# Side-chain edits to a minibinder against a Synechococcales phosphoribosyltransferase

The starting design is a 78-residue minibinder that sets its first helix and the edge of its sheet against a phosphoribosyltransferase from Synechococcales. All structures and binding outcomes here are computed predictions, untested by experiment.

Target sequence: MVQTALWPDRRHAGRALAQQLSNWCGRPQALVVGLPRGGIVVAAEVARQLRLPLASWAVRKLAHPHAPELALGAMAPGGVLIWDEDNARSYGLDSPQRQRLELEQRQELERRQQLYGDPPLAALRHRPLLVVDDGVATGLTVRAALQSLRQAEPNALVLAVPVIDRRVAAAIRPQLDGLVALAEVDDLWAVGAWYQRFEPVSDREVLRLMAAGNGDRASSAATAPRKERSDPI

Starting binder sequence: MTEEERIQALIRERLLHRHIPPPGADIVKVSVEVTDEEDGYDYVYEVETEDGDRYRLDFFYDKDDFDIILKSKKELER

Structure prediction before any mutation:
Amino acid sequence: MVQTALWPDRRHAGRALAQQLSNWCGRPQALVVGLPRGGIVVAAEVARQLRLPLASWAVRKLAHPHAPELALGAMAPGGVLIWDEDNARSYGLDSPQRQRLELEQRQELERRQQLYGDPPLAALRHRPLLVVDDGVATGLTVRAALQSLRQAEPNALVLAVPVIDRRVAAAIRPQLDGLVALAEVDDLWAVGAWYQRFEPVSDREVLRLMAAGNGDRASSAATAPRKERSDPI
Amino acid sequence: MTEEERIQALIRERLLHRHIPPPGADIVKVSVEVTDEEDGYDYVYEVETEDGDRYRLDFFYDKDDFDIILKSKKELER
Repeated sequence: MVQTALWPDRRHAGRALAQQLSNWCGRPQALVVGLPRGGIVVAAEVARQLRLPLASWAVRKLAHPHAPELALGAMAPGGVLIWDEDNARSYGLDSPQRQRLELEQRQELERRQQLYGDPPLAALRHRPLLVVDDGVATGLTVRAALQSLRQAEPNALVLAVPVIDRRVAAAIRPQLDGLVALAEVDDLWAVGAWYQRFEPVSDREVLRLMAAGNGDRASSAATAPRKERSDPI
Repeated sequence: MTEEERIQALIRERLLHRHIPPPGADIVKVSVEVTDEEDGYDYVYEVETEDGDRYRLDFFYDKDDFDIILKSKKELER
């Protein structure tokens, strides 16, 4: 079966996704949480359309060093570490190799958290969270992100993505308060195959999108006093 | 074998034919241009199938994410 692109790019997919999320528009306390880097492009468009604030939430894939298309695990803030034990063992990763991968990816995770200004878990407490990515293939990074975000005890945890593997959707749906997908597909294989253009997303682009997304909302708070980072709900 | 060369071989061996309609069509000509970028490697493949169809497939290996991204696919004139 030949895979056919569904959207020209991430921005178009984000607009389409937002149209399915109109019940989130202006929702009190709600936060759009994009999974960097590519997911931020989709999330920024969703946040803009729904008039919601935008945050990032760093996640890291643990890939086989010689076969990067083989996702063997994932990590996320709050000490979340997930290994696909069957695959990691099958491909011969011993304990020292795993520890090296973990160290490298934890360093990059922390770098991204600091650079993008990820909120602390306390700031997410009791908020409805709309988690957005550009697509979900194996689901490892999304599962890590969801496990991480659950530590904040959010009011709701909903995943919204343009495309997701059908089996993965079924497997993760019980862990969600809601799942909104434009397409559930068989043999997703590679997220980029569903877009006509799927460019790598740089740190600079993430920072630009974060600043644009949150600057408008800060301005429209009129000349309000500095916002309290958390407000008793 | 360098990381660049390993990824190039992986793309040629495991990925090219998955993105060419019909899947599994025999590739009779392949060329690649590799560009070293700060964050990874760009691989621009041109392929021709036994039916004479020609394609350009742009891949990027992202060193930061350890990921191979298909950036675009384009059918070329014969």

Helix 1 of the binder lies along the target's H66 to E69 loop and reaches target W189. Binder D62, D64 and D65, around the turn between strands 3 and 4, face target arginines R37, R60 and R112. Strand 4 runs on past target K61 to the target's F198 to P200 segment.

## Strand 4 and the interface rim

Step 1 changes I to F at position 68, where the strand 4 isoleucine rests on target P68. This form is predicted to perform far worse than the baseline, the best design so far. It has no reliable bound pose, which suggests that the site has little room for an aromatic ring.

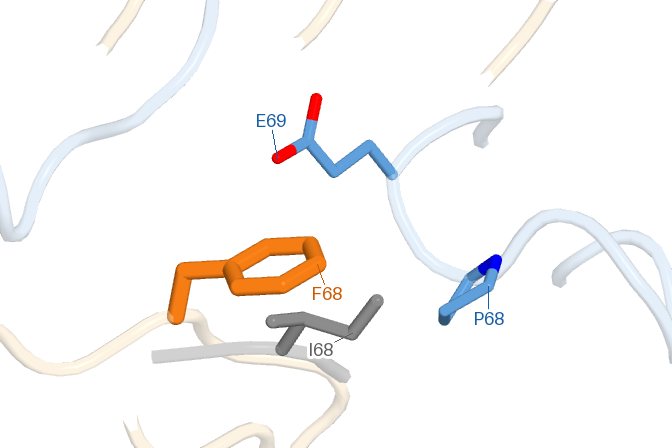
I to F at position 68 near target P68 and E69, with the old side chain gray, the new one orange and target residues blue. Throughout, dashed lines are the polar contacts of just the one model drawn; some don't hold up in repeat predictions, and the text doesn't count them.

Step 2 changes P to W at position 23, a loop residue with no lasting target contact. With tryptophan installed, the design is expected to be an inferior binder. The indole only grazes target M1, perhaps too little to repay the loss of proline's rigidity.

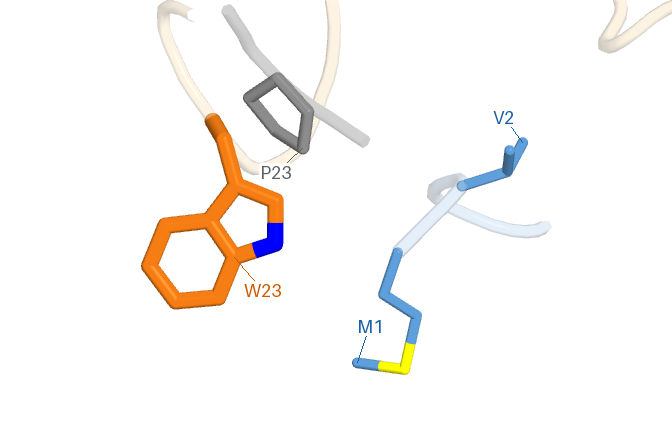
P to W at position 23, beside target M1 and V2.

Step 3 makes two strand 4 edits, I to R at position 69 and K to R at position 73. The isoleucine lies against target F198 and P200, while the lysine brushes target Q3. The prediction is a much poorer binder than the baseline. No dependable pose emerges. A charge on a nonpolar patch is a plausible cause, although the edits are not separated.

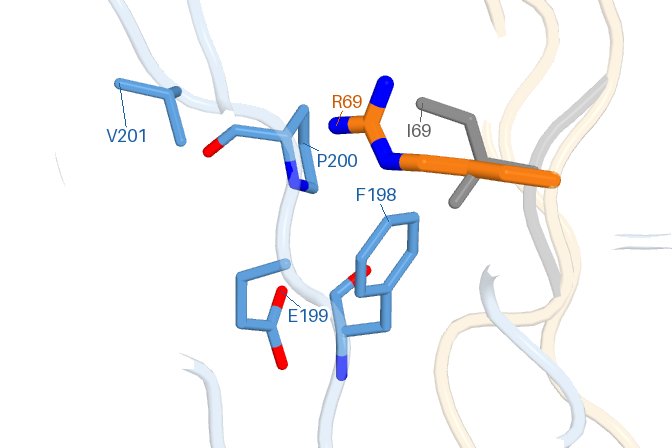
I to R at position 69, overlaid on the earlier pose with target F198, E199, P200 and V201.

## The acidic turn and its flanking contacts

Step 4 changes D to L at position 64 in the turn. The aspartate forms a salt bridge with target R37 and a backbone hydrogen bond to target R60. The variant is modelled as the stronger binder and becomes the baseline. Leucine keeps the backbone bond and gives up the salt bridge, so the contacts alone do not explain the gain. Removing one charge from a crowded acidic turn may ease repulsion or the cost of shedding water.

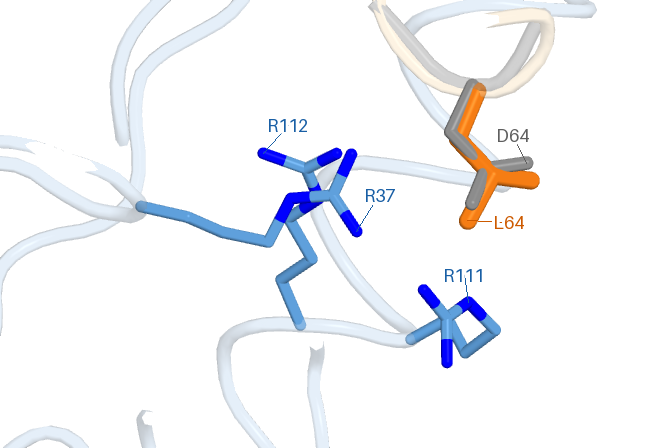
D to L at position 64, facing target R37, R111 and R112.

Step 5 combines F to L at position 60 in strand 3 with K to Y at position 71 in strand 4. Both original residues touch target P200, and the lysine also pairs backbones with target F198 and forms a salt bridge with target E199. The variant loses heavily on predicted affinity and cannot be placed with confidence. Tyrosine lacks the charge and leucine offers less surface to the proline, so either could be responsible.

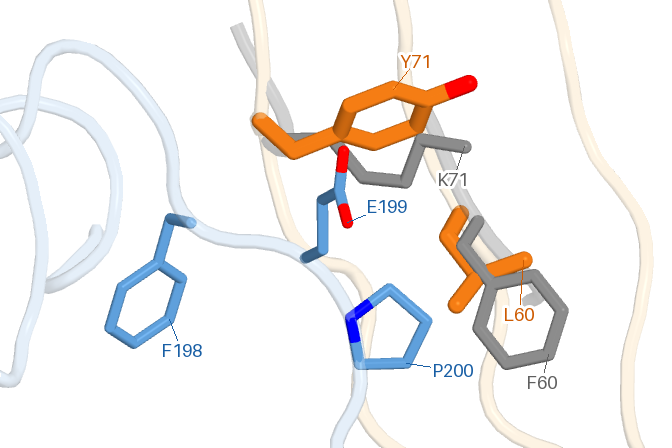
K to Y at position 71 and F to L at position 60, with target F198, E199 and P200.

Step 6 changes R to A at position 18, where helix 1 leans on target W189, and Y to H at position 61, where strand 3 meets target P68. This form is computed to perform far below the baseline. Its placement is uncertain. Both edits shrink a packing side chain, and either loss may matter.

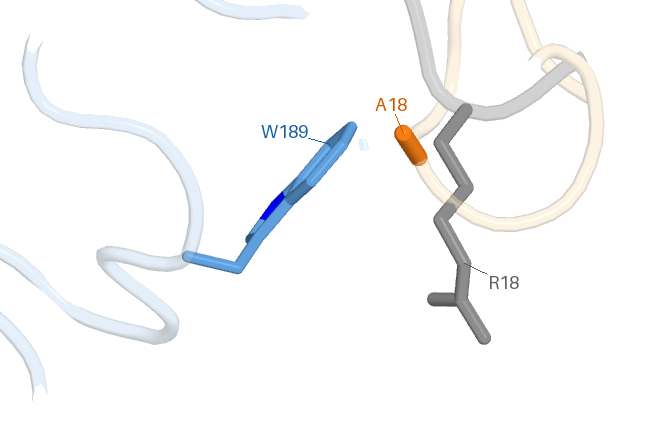
R to A at position 18, overlaid on the earlier pose beside target W189.

Step 7 changes L to F at position 64 and D to E at position 65. The leucine's backbone bonds to target R60, and the aspartate forms salt bridges with target R37, R60 and R112. With both installed, the design is expected to be a markedly inferior binder. No convincing pose results. Glutamate's extra methylene may misplace the charge among the arginines, though the new ring could also interfere.

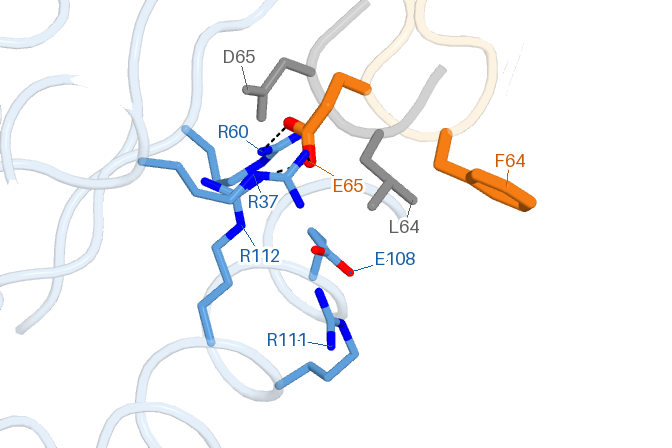
D to E at position 65 and L to F at position 64, among target R37, R60, E108, R111 and R112.

Step 8 joins D to E at position 65 with L to V at position 70 and K to R at positions 71 and 73. In that order, the original residues meet the target's arginine cluster, A193, F198 to P200 and, faintly, Q3. The computed result is a far poorer binder than the baseline, without a settled pose. Every edit preserves chemical class, suggesting that exact length or shape matters at one or more of these sites.

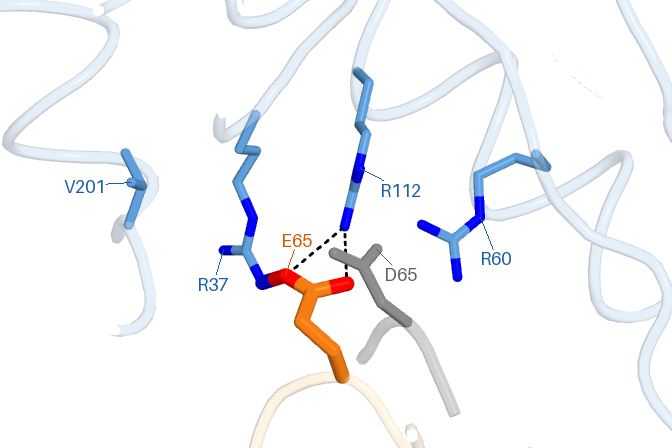
D to E at position 65, with target R37, R60, R112 and V201.

Step 9 changes R to L at position 18, F to Y at position 60, L to F at position 64 and K to T at position 71. The outgoing residues contact target W189, P200, R60 and the F198 to P200 segment, respectively. The variant is modelled as much the weaker binder. Its pose is unresolved. Threonine cannot form the salt bridge to target E199, one of several possible causes.

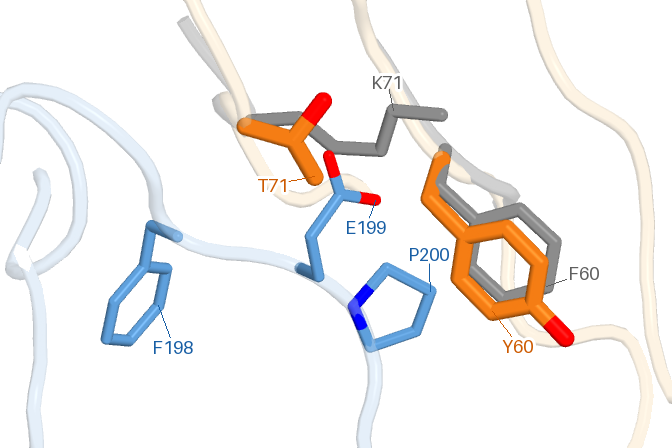
K to T at position 71 and F to Y at position 60, overlaid on the earlier pose with target F198, E199 and P200.

Step 10 changes H to N at position 19, F to I at position 60, L to R at position 64 and I to Y at position 68. These sites touch target W189, P200, R60 and P68, respectively. The variant loses by a wide margin on predicted affinity and finds no trustworthy pose. The ring at position 68 recalls step 1, and the new arginine may repel the target's arginines, but neither effect is isolated.

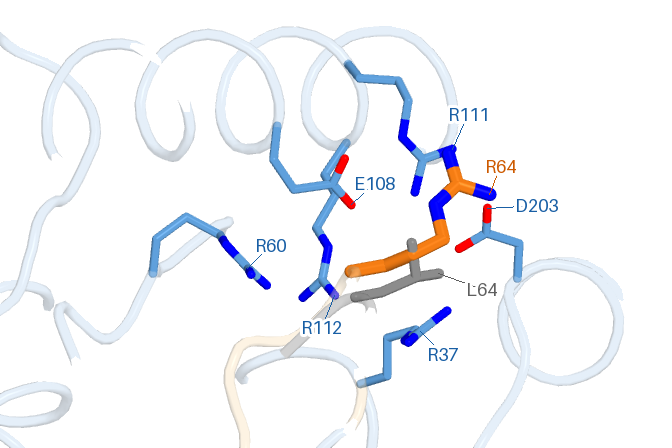
L to R at position 64, near target R37, R60, E108, R111 and R112.

## Helix 1 and the target loops

Step 11 changes L to K at position 10, which lies against target E69, and P to Y at position 23, which in this baseline skims target M1. This form is predicted to perform far worse than the baseline. The lysine keeps the packing and adds a salt bridge to target E69, while the tyrosine still only skims M1. Elsewhere, binder P21 loses target V2 and binder K71 loses its salt bridge to target E199. These losses may outweigh the new ion pair.

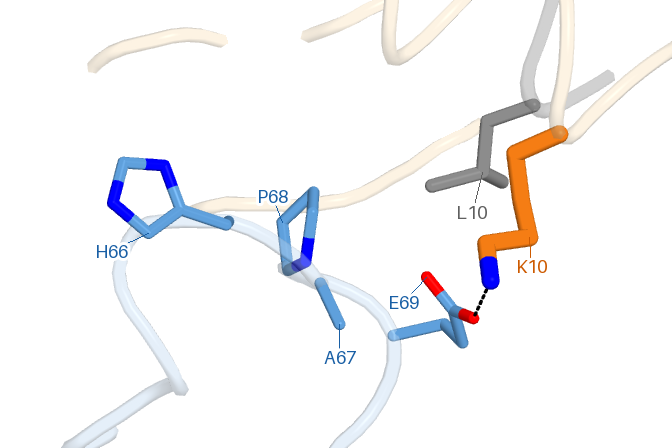
L to K at position 10, alongside target H66, A67, P68 and E69.

Step 12 changes R to Y at position 6, L to V at position 10, L to I at position 16 and F to Q at position 66. In the helix, R6 rests on target H66 and hydrogen bonds to its backbone, L10 meets target E69, and L16 has no stable partner on the target. In strand 4, F66 touches target Q105 and makes a backbone hydrogen bond to target K61. With these edits installed, the design is expected to be a superior binder, and it becomes the baseline.

Binder Y6 now lies across target A67, P68 and E69 and hydrogen bonds to E69. V10 retains the E69 contact, I16 stays off the target, and Q66 keeps its backbone bond while settling against target A63 and P68. Binder D67 loses its salt bridge to target K61, and binder I68 leaves target P68. Broader coverage of this target loop may explain the gain, which belongs to the edits as a group.

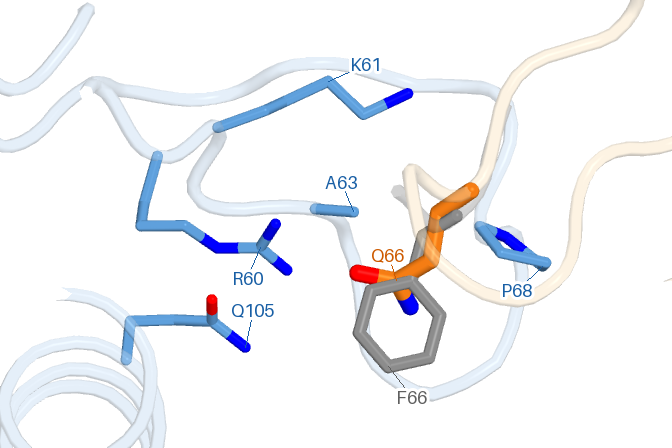
F to Q at position 66, with target R60, K61, A63, P68 and Q105.

Step 13 changes R to K at position 18 and H to F at position 19, two helix residues that lean on target W189. The prediction is a better binder than the baseline, and both edits are carried forward. Each new residue keeps that contact, and F19 also reaches target A190 and A193. A phenyl ring probably suits this nonpolar patch better than a polar imidazole, although the lysine may contribute.

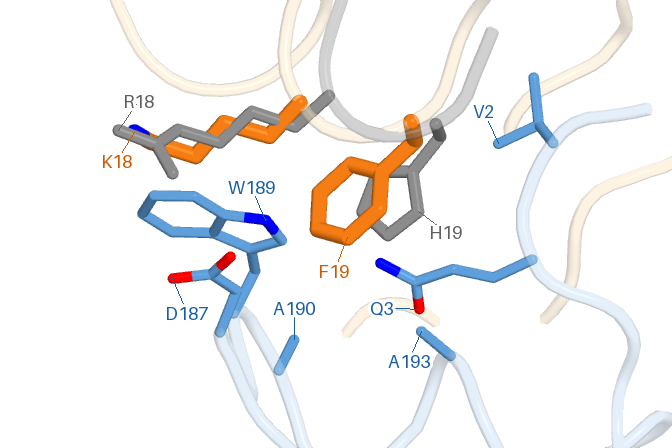
H to F at position 19 and R to K at position 18, near target W189, A190 and A193.

Step 14 changes A to L at position 9, a helix site without regular target contact. The variant is modelled as neither stronger nor weaker, so the baseline stands. Leucine does not engage the target either, which likely explains the tie.

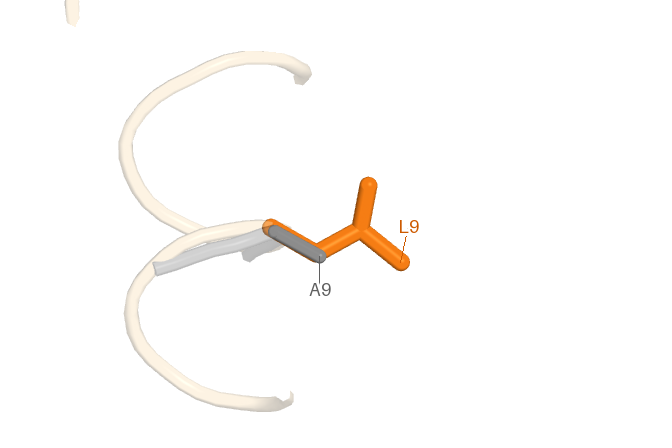
A to L at position 9, with no target residue close enough to be drawn.

Step 15 changes I to G at position 11, another helix residue with no sustained target contact. The variant loses heavily on predicted affinity. Glycine makes no contact of its own, but the pose shifts and binder Y6 loses target A67 and E69. New contacts from binder D65, Q66 and D67 to target R60, Q105 and K61, respectively, do not compensate. Glycine favors helices poorly and has no side chain, so it may weaken the structure that positions Y6.

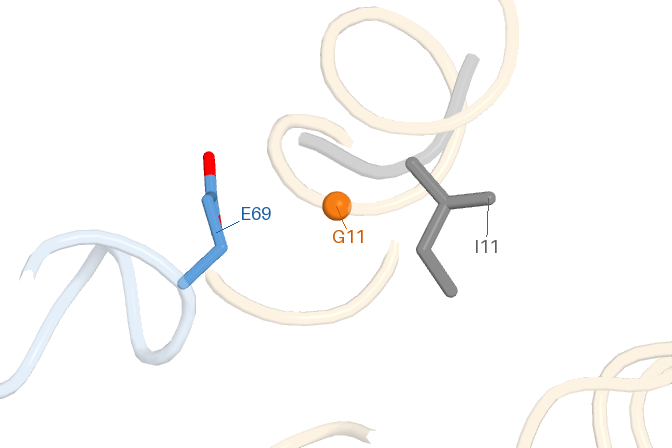
I to G at position 11 near target E69, with the old binder overlaid on the new pose.

Step 16 changes R to K at position 14, F to H at position 19, L to Y at position 64 and I to L at position 68. Binder R14 forms a salt bridge with target E69, which binder I68 also touches. F19 covers the target's W189 patch, and L64 bonds to target R60 and now rests on target E108. This form is predicted to perform worse than the baseline. K14 and H19 make only glancing contacts, Y64 keeps just the backbone bond, and L68 has no steady contact. The decline plausibly reflects several of these losses together.

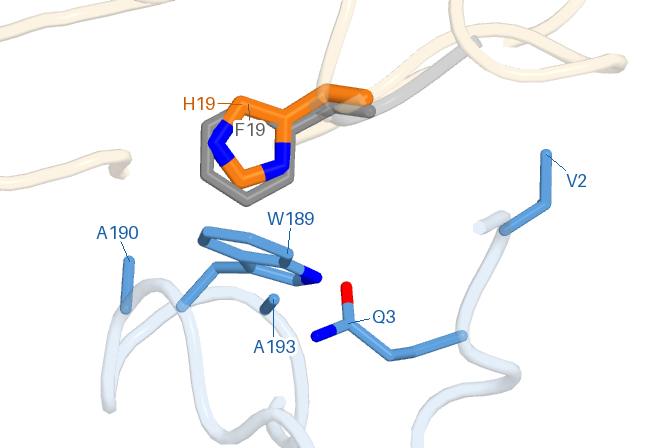
F to H at position 19, with target V2, Q3, W189, A190 and A193.

## The interface as a whole

The best design comes from step 13 and carries the edits of steps 4, 12 and 13, giving Y6, V10, I16, K18, F19, L64 and Q66. It is predicted to bind far better than the starting design. Its interface is modelled with confidence and again includes the salt bridge from binder D67 to target K61.

Final binder sequence: MTEEEYIQAVIRERLIHKFIPPPGADIVKVSVEVTDEEDGYDYVYEVETEDGDRYRLDFFYDKLDQDIILKSKKELER

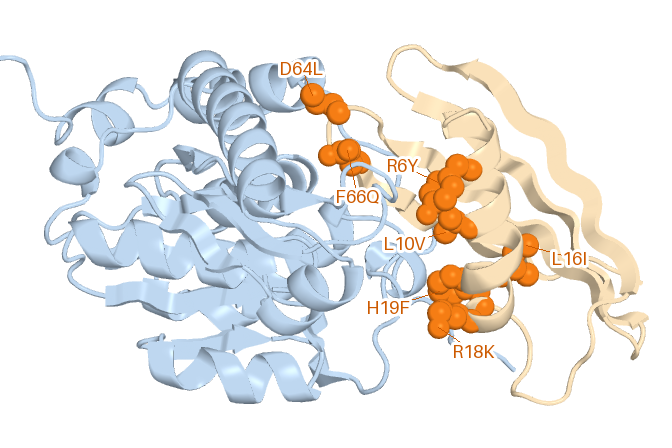
The final complex, with the target pale blue, the binder pale orange and side chains that differ from the start as orange spheres.

On helix 1, the predictions favor tyrosine at position 6, a small nonpolar residue at 10 and arginine at 14 around target E69. They also favor lysine at 18 with phenylalanine at 19 on the target's W189 patch. Around the turn, the preferred design offers aspartates at 62 and 65 to the target's arginines, with leucine at 64 and glutamine at 66. On the sheet, it keeps aromatics at 60 and 61 against target P200 and P68, aliphatic residues at 68 to 70, and lysine at 71 beside target E199. Most of these preferences rest on grouped edits.

Single edits argue against phenylalanine at binder position 68, tryptophan at 23 and glycine at 11. With less certainty, the predictions also disfavor positive charge at 10, 64 or 69, glutamate at 65, and replacement of binder F60 or K71.